User: Which surface of the bacterial very short patch repair endonuclease does this nanobody cover?

Target: MADTFSAEQRSEIMRRVRGRDTSAEWRLRRALWARGLRGYRIDSRRLPGRPDAAYSRWKLAIFVDGCFWHGCPDHCRMPNSNRAYWEAKIGRNIARDRRTDAELASMGWRVLRIWEHEVKADPAAAAMKAERALRRQKAILHSK

Starting nanobody: EVQLVESGGGLVQAGGSLRLSCVASGITVSKSELAWYRQPPGNERDWVATIIGRITVYADSVKGRFTVSRDNAKNTLYLQMNSLEPEDTATYYCWDRDNGIWGQGTLVTVSS

Modelled complex:
């Protein structure tokens, strides 16, 4: 249909595009590309947790974790009141992440998780972490 | 270069206790999310426990029996394992979130 997008749909698409352009995951992907670390897949639906970038040849899955909901030591500021409630809520997210990590590991994948604040502060340094992870994966494969 | 070295594994009778250590280099343990995983013989690697900031989280199978902690001065992560059962038999691995690095593992065998 030529009219496949309503005004609301167009607004949602533009929010996604702007989010992709300014989001930490988009900044990481651009930094990976600029560094020559190409060949990653985005939104791999076949992988647990849908990594933000996935290098299938080297079995490296990269996630960009939001600082609050994933318990970042520097930026996860819990309210003083009801601390037990918030710790439990964030703890469930951390447990899910660790189960995802274990599932990926059982599939032979290495998982690299980078904080949102790290990517936003220095995308090039974040890409260097990915490069080091890839080099280790390449070394493992070549030693087989 | 980031390295994680686990130690403290061994043979222990059911009901016993054991403390595992993971000495880190190239990272600061107090500023890292670190986790313990285990891989039973012939099985997949399972998550055990993690520590990040002030938050500790445990798999249901070990909750109440295992305690994760760290010693910042020694840059070391610990796993205190109490009330051990034969099903706890596994190679235990330390894992660093920030670099995606595993240690070499330390074997724990729990006999009946």
């Amino acid at each position: 249909m030529a009219d496949t997008f309503s005004a609301e749909q167009r607004s949602e698409i533009m929010r996604r595009v702007r989010g992709r352009d300014t989001s930490a995951e988009w900044r990481l992907r651009r930094a990976l590309w600029a560094r020559g670390l190409r060949g990653y897949r985005i939104d791999s639906r076949r992988l647990p947790g849908r990594p933000d970038a996935a290098y299938s040849r080297w079995k490296l899955a990269i996630f960009v974790d939001g600082c609050f909901w994933h318990g970042c030591p520097d930026h996860c500021r819990m309210p003083n009141s009801n601390r037990a409630y918030w710790e439990a809520k964030i703890g469930r997210n951390i447990a899910r992440d660790r189960r995802t990590d274990a599932e990926l590991a059982s599939m032979g994948w290495r998982v690299l998780r980078i904080w949102e604040h790290e990517v936003k502060a220095d995308p090039a340094a974040a890409a260097m972490k990915a490069e080091r992870a890839l080099r280790r994966q390449k070394a493992i494969l070549h030693s087989k | 270069e980031v390295q994680l070295v686990e130690s403290g594994g061994g043979l222990v009778q059911a009901g016993g206790s054991l403390r595992l250590s993971c000495v880190a280099s190239g990272i600061t343990v107090s500023k890292s999310e670190l986790a313990w995983y285990r891989q039973p013989p012939g099985n997949e690697r399972d998550w055990v426990a993690t520590i990040i900031g002030r938050i500790t989280v445990y798999a249901d199978s070990v909750k109440g029996r295992f305690t994760v902690s760290r010693d910042n001065a020694k840059n070391t992560l610990y796993l205190q394992m109490n009330s051990l059962e034969p099903e706890d038999t596994a190679t235990y691995y330390c894992w660093d979130r920030d670099n995606g690095i595993w240690g070499q593992g330390t074997l724990v065998t729990v006999s009946s």

Expert: Its framework and CDR2 lie along the helix bearing target Ile94 and Arg98, and CDR2 also reaches the loop around target Pro73. CDR3 meets the strands carrying target Asp65 and Arg110 to Trp115. All structures and binding changes here are computed predictions, not observations. Numbering is sequential along each chain, with no antibody scheme.

User: Estimate whether p.Gly53Ser, in the binder's CDR2, improves, impairs or maintains binding.

Expert: It likely maintains binding. Glycine only grazes target Pro73, and serine does the same, so the added hydroxyl appears to find no partner. The starting design stays.

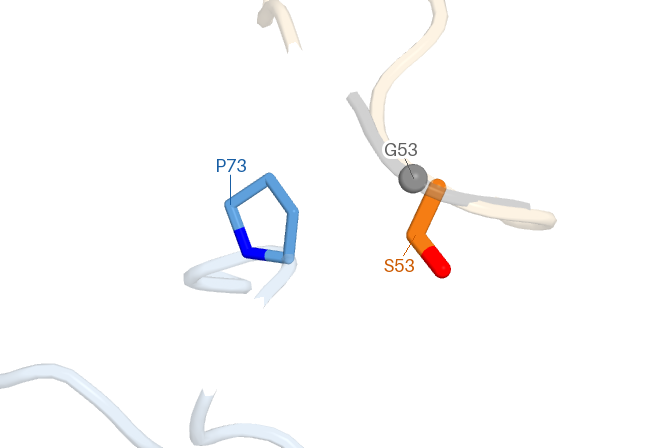
p.Gly53Ser beside target Pro73, with the old side chain gray, the new one orange and target residues blue. Throughout, dashed lines are the polar contacts of just the one model drawn; some don't hold up in repeat predictions, and the text doesn't count them.

User: Would p.Arg54Ser, also in CDR2, be a gain or a loss?

Expert: Neither one, by prediction. Binder Arg54 sits near the similarly charged target Arg83, while serine makes no lasting contact. That possible repulsion seems to cost little, and the substitution is not kept.

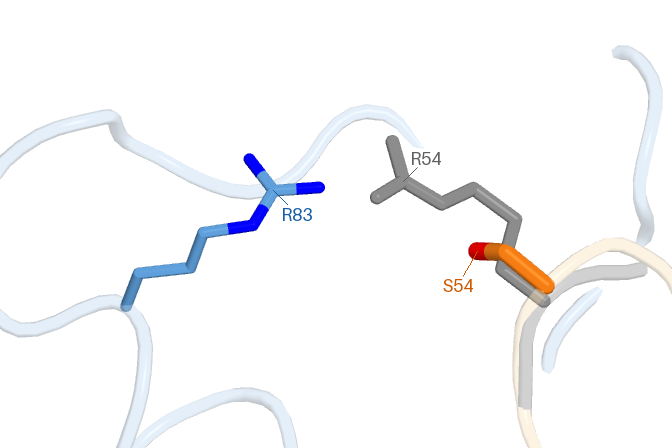
p.Arg54Ser near target Arg83.

User: Could p.Thr50Ser with p.Ile55Leu, both in CDR2, give a tighter hold?

Expert: Yes, a tighter hold is predicted, and both carry forward. Binder Thr50 rests against target Arg98, whereas serine only brushes target Ile94 and Arg98. Leucine at 55 keeps target Met78 and trades target Ile94 for Glu87, and binder Tyr37 now leans on target Arg98. A smaller residue and different branching may ease the fit along the helix, but neither substitution is tested alone.

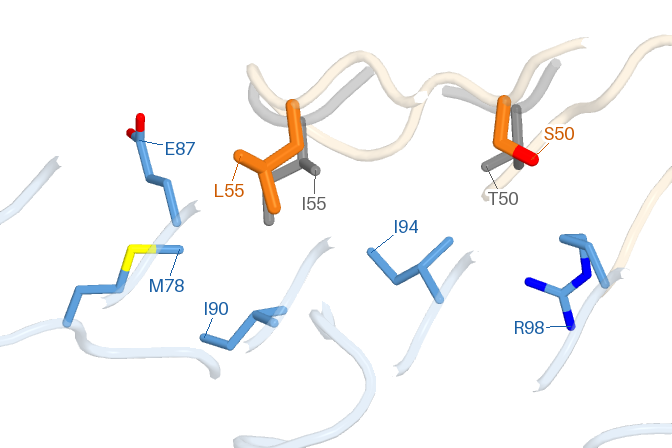
p.Thr50Ser and p.Ile55Leu with target Met78, Glu87, Ile94 and Arg98.

User: Would swapping the best design so far for its CDR1 mutant p.Glu33Ala improve our hit?

Expert: Yes, a large predicted improvement, and it is kept. Binder Glu33 gives up its packing and salt bridge with target Arg98, and alanine just skims target Trp115. Elsewhere, binder Asp98 gains a hydrogen bond to target Trp115, binder Glu1 pairs with target Arg136, and binder Ile52 shifts from target Trp115 to Ile94. The glutamate may cost more in crowding and lost hydration than its salt bridge repays.

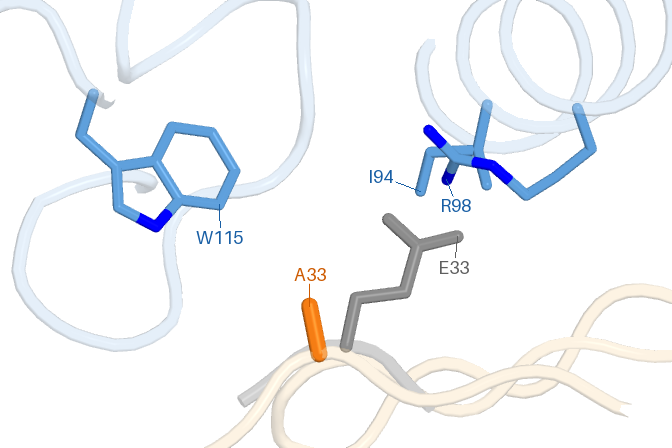
p.Glu33Ala with target Ile94, Arg98 and Trp115.

User: Tell me whether p.Ala35Lys in CDR1 with p.Leu55His in CDR2 improves affinity.

Expert: No, predicted affinity drops sharply. Binder Ala35 lies just within reach of target Arg98, and binder Leu55 nestles against target Met78, Glu87 and Ile90. The mutant cannot be placed reliably, so its contacts are unknown. A long, positive lysine near that arginine is one plausible problem, and losing leucine's packing is another.

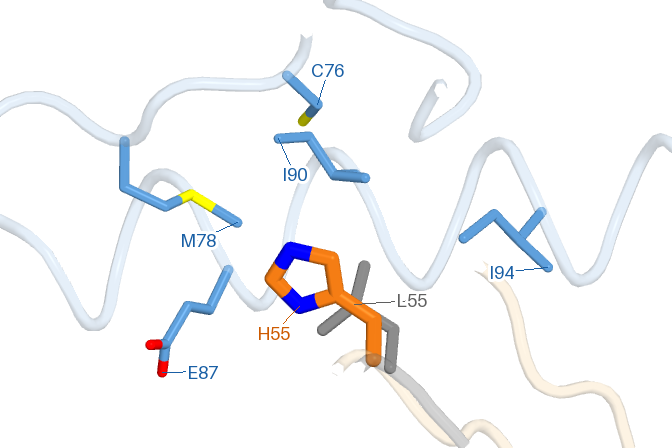
p.Leu55His with target Met78, Glu87 and Ile90.

User: Estimate what p.Ala33Gln with p.Ser50Thr does to binding.

Expert: It likely impairs binding. Glutamine presses on target Trp115, which alanine hardly reaches, and position 50 moves its packing from target Arg98 to Ile94. Binder Asp98 loses its hydrogen bonds to target Trp115 and Lys129, and binder Glu1 loses its salt bridge. This fits a preference for small residues here, though the two effects cannot be separated.

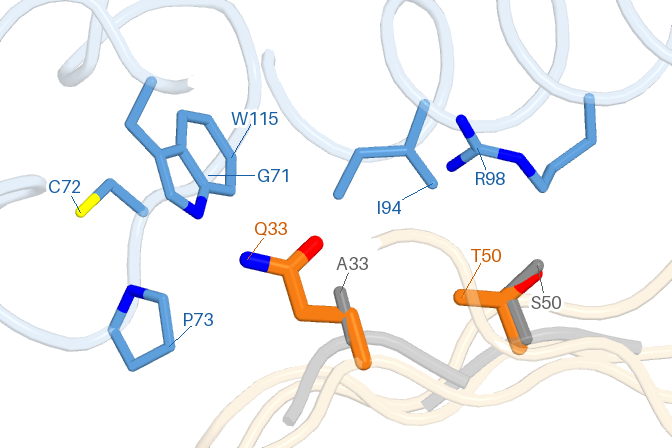
p.Ala33Gln and p.Ser50Thr with target Ile94, Arg98 and Trp115.

User: Would p.Ala35Lys with p.Gly100Asn, the latter in CDR3, be a gain or a loss?

Expert: A large predicted loss. Binder Gly100 makes a backbone hydrogen bond to target Arg110, but the mutant has no dependable arrangement to compare with it. Both mutants with lysine at 35 fare badly, which casts suspicion on it without clearing the asparagine.

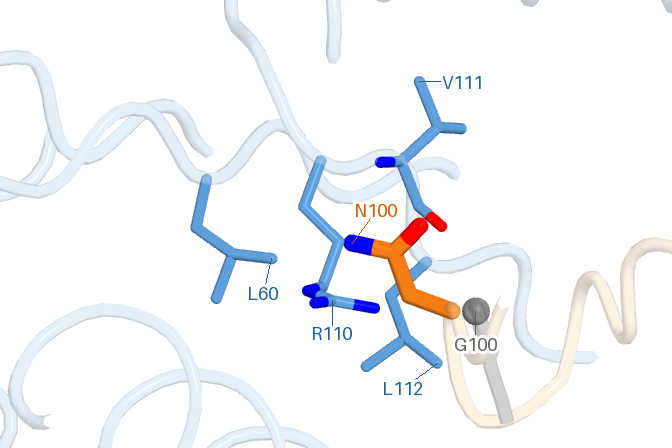
p.Gly100Asn laid onto the earlier design's pose, with target Arg110, Val111 and Leu112.

User: Could p.Val57Leu in CDR2 with p.Arg97Gln in CDR3 tighten the hold?

Expert: No, a much looser hold is expected. Binder Arg97 forms a salt bridge with target Asp65, bonds to the backbone of target Arg113, and lies against target Arg113 and Trp115. Of these, glutamine keeps only the packing on target Arg113, although it replaces a like-charge approach to target Arg98 with a hydrogen bond. Leucine at 57 retains target Gly91 and Ile94 but loses target Ala95. The lost arginine network is the likelier cause, though it is not isolated.

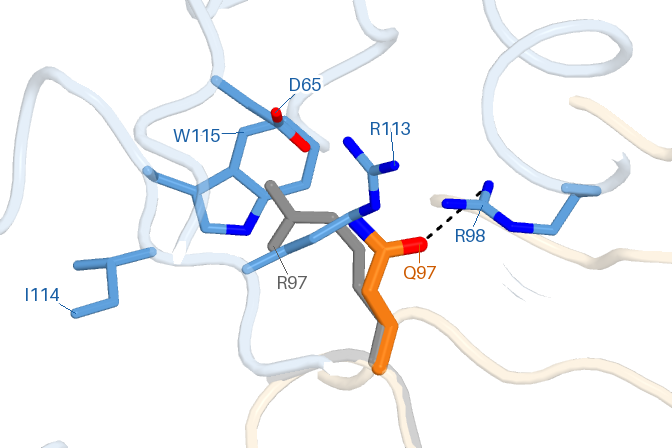
p.Arg97Gln with target Asp65, Arg98, Arg113 and Trp115.

User: Would switching to the mutant with p.Leu55Gly and, in CDR3, p.Asn99Asp improve our hit?

Expert: No, a major predicted setback. Glycine removes the side chain that covers target Met78, Glu87 and Ile90, while aspartate adds charge where binder Asn99 makes a backbone hydrogen bond to target Arg136. Lost packing and a floppier CDR2 could be responsible, but there is no trustworthy model of the mutant complex to confirm it.

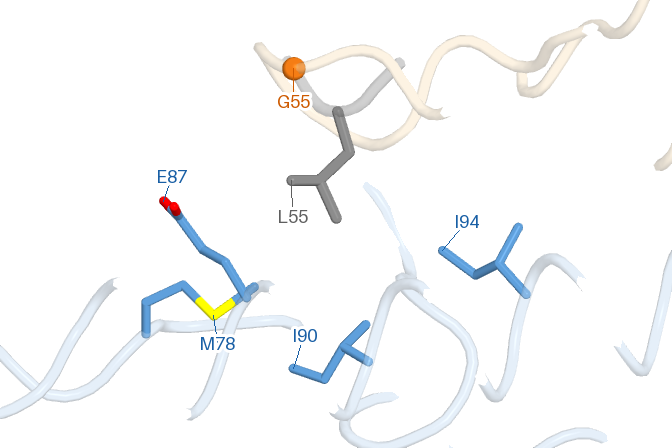
p.Leu55Gly with target Met78, Glu87, Ile90 and Ile94.

User: Tell me whether p.Gly53Phe in CDR2 with p.Asp98Gly in CDR3 improves affinity.

Expert: No, computed affinity falls steeply. Phenylalanine makes fuller contact with target Pro73 than glycine does. Glycine at 98 preserves the backbone hydrogen bond to target Lys129 but loses the bond to target Trp115. That loss, a more flexible CDR3 or the bulky ring could each contribute.

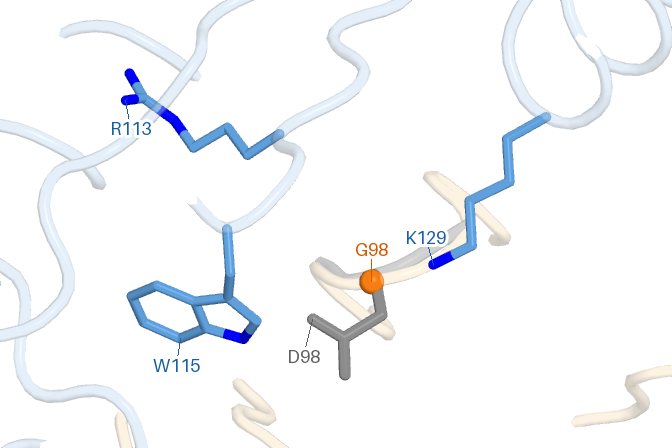
p.Asp98Gly with target Arg113, Trp115 and Lys129.

User: Estimate whether p.Gly100Arg alone improves, impairs or maintains binding.

Expert: It likely impairs binding severely. Glycine's backbone bonds to target Arg110, and with arginine no convincing bound position emerges. Since the asparagine-containing mutant also does badly, this close approach to the target strand may leave no room for a side chain, or may need a backbone shape that glycine adopts most easily.

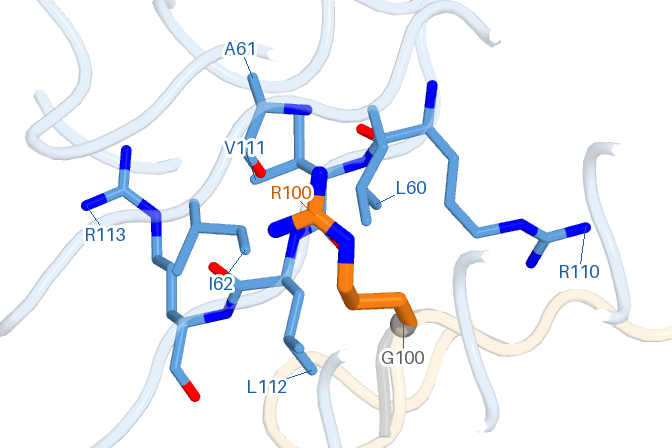
p.Gly100Arg laid onto the earlier design's pose, with target Arg110 to Arg113.

User: Would p.Ile52His in CDR2 with p.Ile101Val in CDR3 be a gain or a loss?

Expert: A predicted gain, making this the best design so far. Binder Ile52 sits against target Pro73 and Ile94. Histidine keeps the latter contact and adds hydrogen bonds to target Arg98 and the backbone of target His70 and Gly71. Valine at 101 loosens the contact with target Arg136, binder Leu55 shifts from target Met78 to Ile94, and binder Glu1 loses its salt bridge. A ring that both packs and bonds plausibly suits this partly polar site, though valine may share the credit.

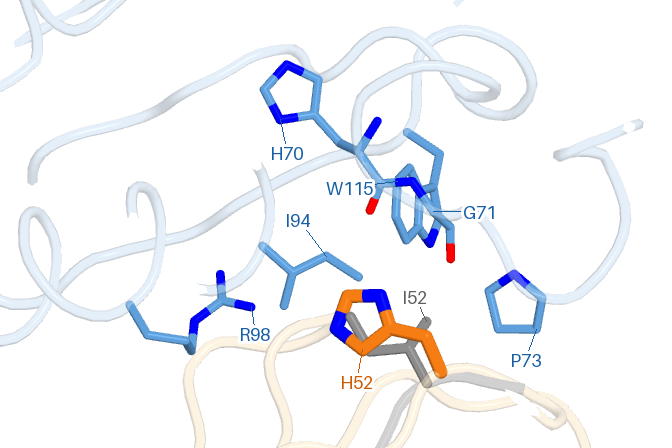
p.Ile52His with target His70, Gly71, Ile94 and Arg98.

User: Could p.Val57Ala with p.Asn99His give a tighter hold?

Expert: No, the modelled hold is looser. Alanine still meets target Gly91 and Ile94, but histidine at 99 loses the backbone hydrogen bond to target Arg136. The bonds from binder His52 to target Arg98 and from binder Asp98 to target Lys129 also disappear, suggesting that the pair disturbs the wider interface.

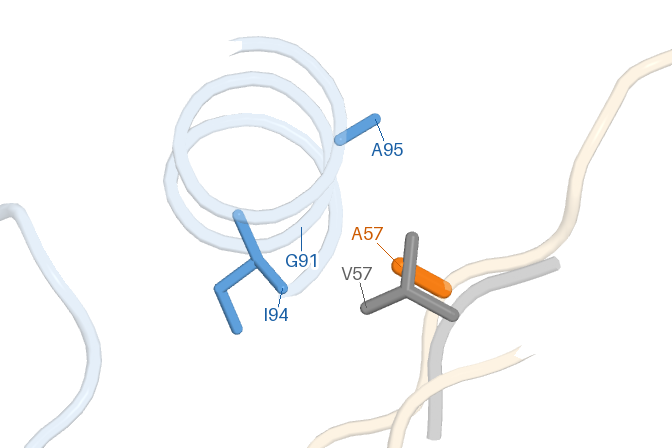
p.Val57Ala with target Gly91, Ile94 and Ala95.

User: Would adopting p.Lys31Met in CDR1 with p.His52Phe improve our hit?

Expert: No, a large setback is predicted. Binder Lys31 only grazes target Pro73, and methionine finds no stable contact. Phenylalanine rests on target Gly71 and Ile94 but cannot make histidine's side-chain hydrogen bonds. This suggests that polarity matters at 52 beyond ring shape, although the two substitutions come together.

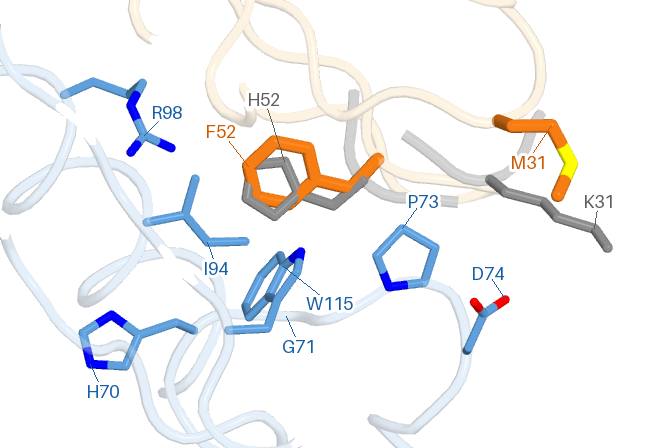
p.Lys31Met and p.His52Phe with target His70, Gly71, Pro73, Ile94 and Arg98.

User: Tell me whether p.Ser50Arg with p.Arg97Tyr improves affinity.

Expert: No, expected affinity drops greatly. The mutant's placement is too uncertain to give contacts. Arginine at 50 would put bulk and positive charge where serine brushes target Ile94 and Arg98, and tyrosine at 97 cannot form the salt bridge to target Asp65. Either could be damaging.

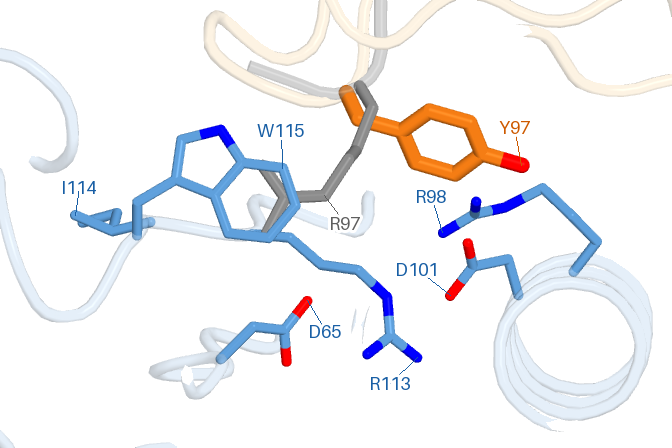
p.Arg97Tyr laid onto the earlier design's pose, with target Asp65, Arg113 and Trp115.

User: Estimate how p.Ser50Asp affects binding.

Expert: It likely impairs binding. Aspartate sits more firmly on target Ile94 and Arg98 than serine does and forms a salt bridge with that arginine, but binder His52 loses its hydrogen bond to the same residue. As with glutamate at binder position 33, accommodating a charge here may cost more than it returns.

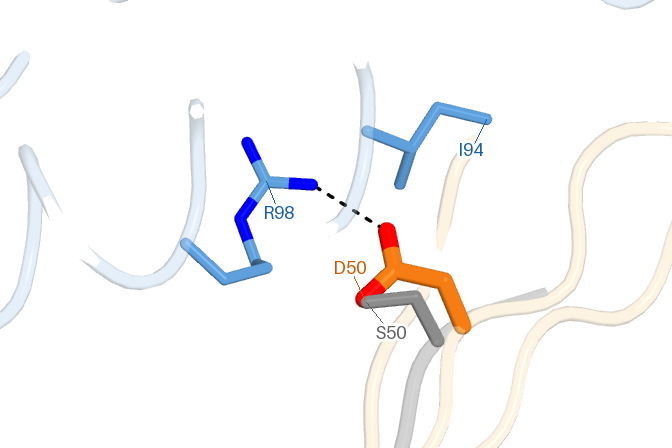
p.Ser50Asp with target Ile94 and Arg98.

User: Would p.Asp98Glu in CDR3 be a gain or a loss?

Expert: A predicted loss. Glutamate retains the hydrogen bonds to target Trp115 and Lys129 and adds packing on the tryptophan. Its longer reach also brings negative charge close to target Glu118, which may outweigh the extra contact.

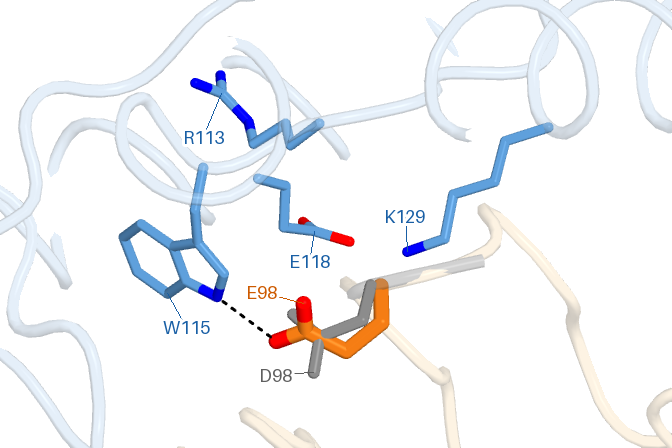
p.Asp98Glu with target Trp115, Glu118 and Lys129.

User: Which design comes out best overall, and what does this target want?

Expert: The best carries p.Glu33Ala, p.Thr50Ser, p.Ile52His, p.Ile55Leu and p.Ile101Val. It is predicted to bind far better than the start, with a confidently modelled interface.

Final nanobody: EVQLVESGGGLVQAGGSLRLSCVASGITVSKSALAWYRQPPGNERDWVASIHGRLTVYADSVKGRFTVSRDNAKNTLYLQMNSLEPEDTATYYCWDRDNGVWGQGTLVTVSS

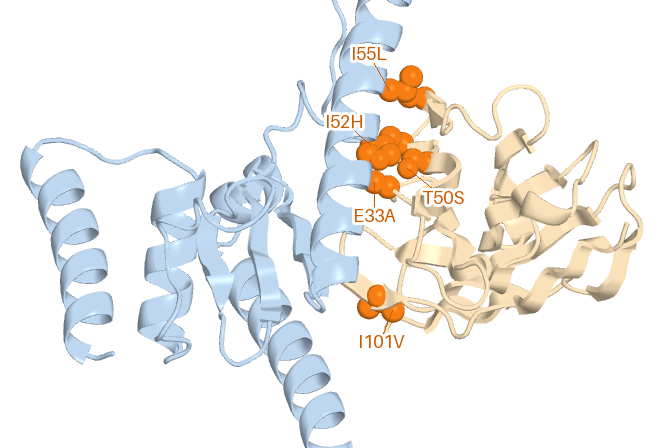
The final complex, with the target pale blue, the binder pale orange and side chains that differ from the start as orange spheres.

In CDR3, the predictions favor binder Arg97 reaching target Asp65 and Arg113, a short aspartate at 98 bonding to target Trp115, and binder Asn99 and Gly100 making backbone bonds to target Arg136 and Arg110. Of these, only positions 98 and 100 are tested singly.

Along the helix, they favor nonpolar packing from binder Trp47, Leu55, Val57 and Trp95, with a hydrogen-bonding histidine at 52 linking the target's loop to its Arg98. Binder positions 33, 35 and 50 appear to do best small and uncharged.

They argue against a large side chain at 100, a longer acid at 98, and added bulk or charge around target Arg98, even when that offers a salt bridge.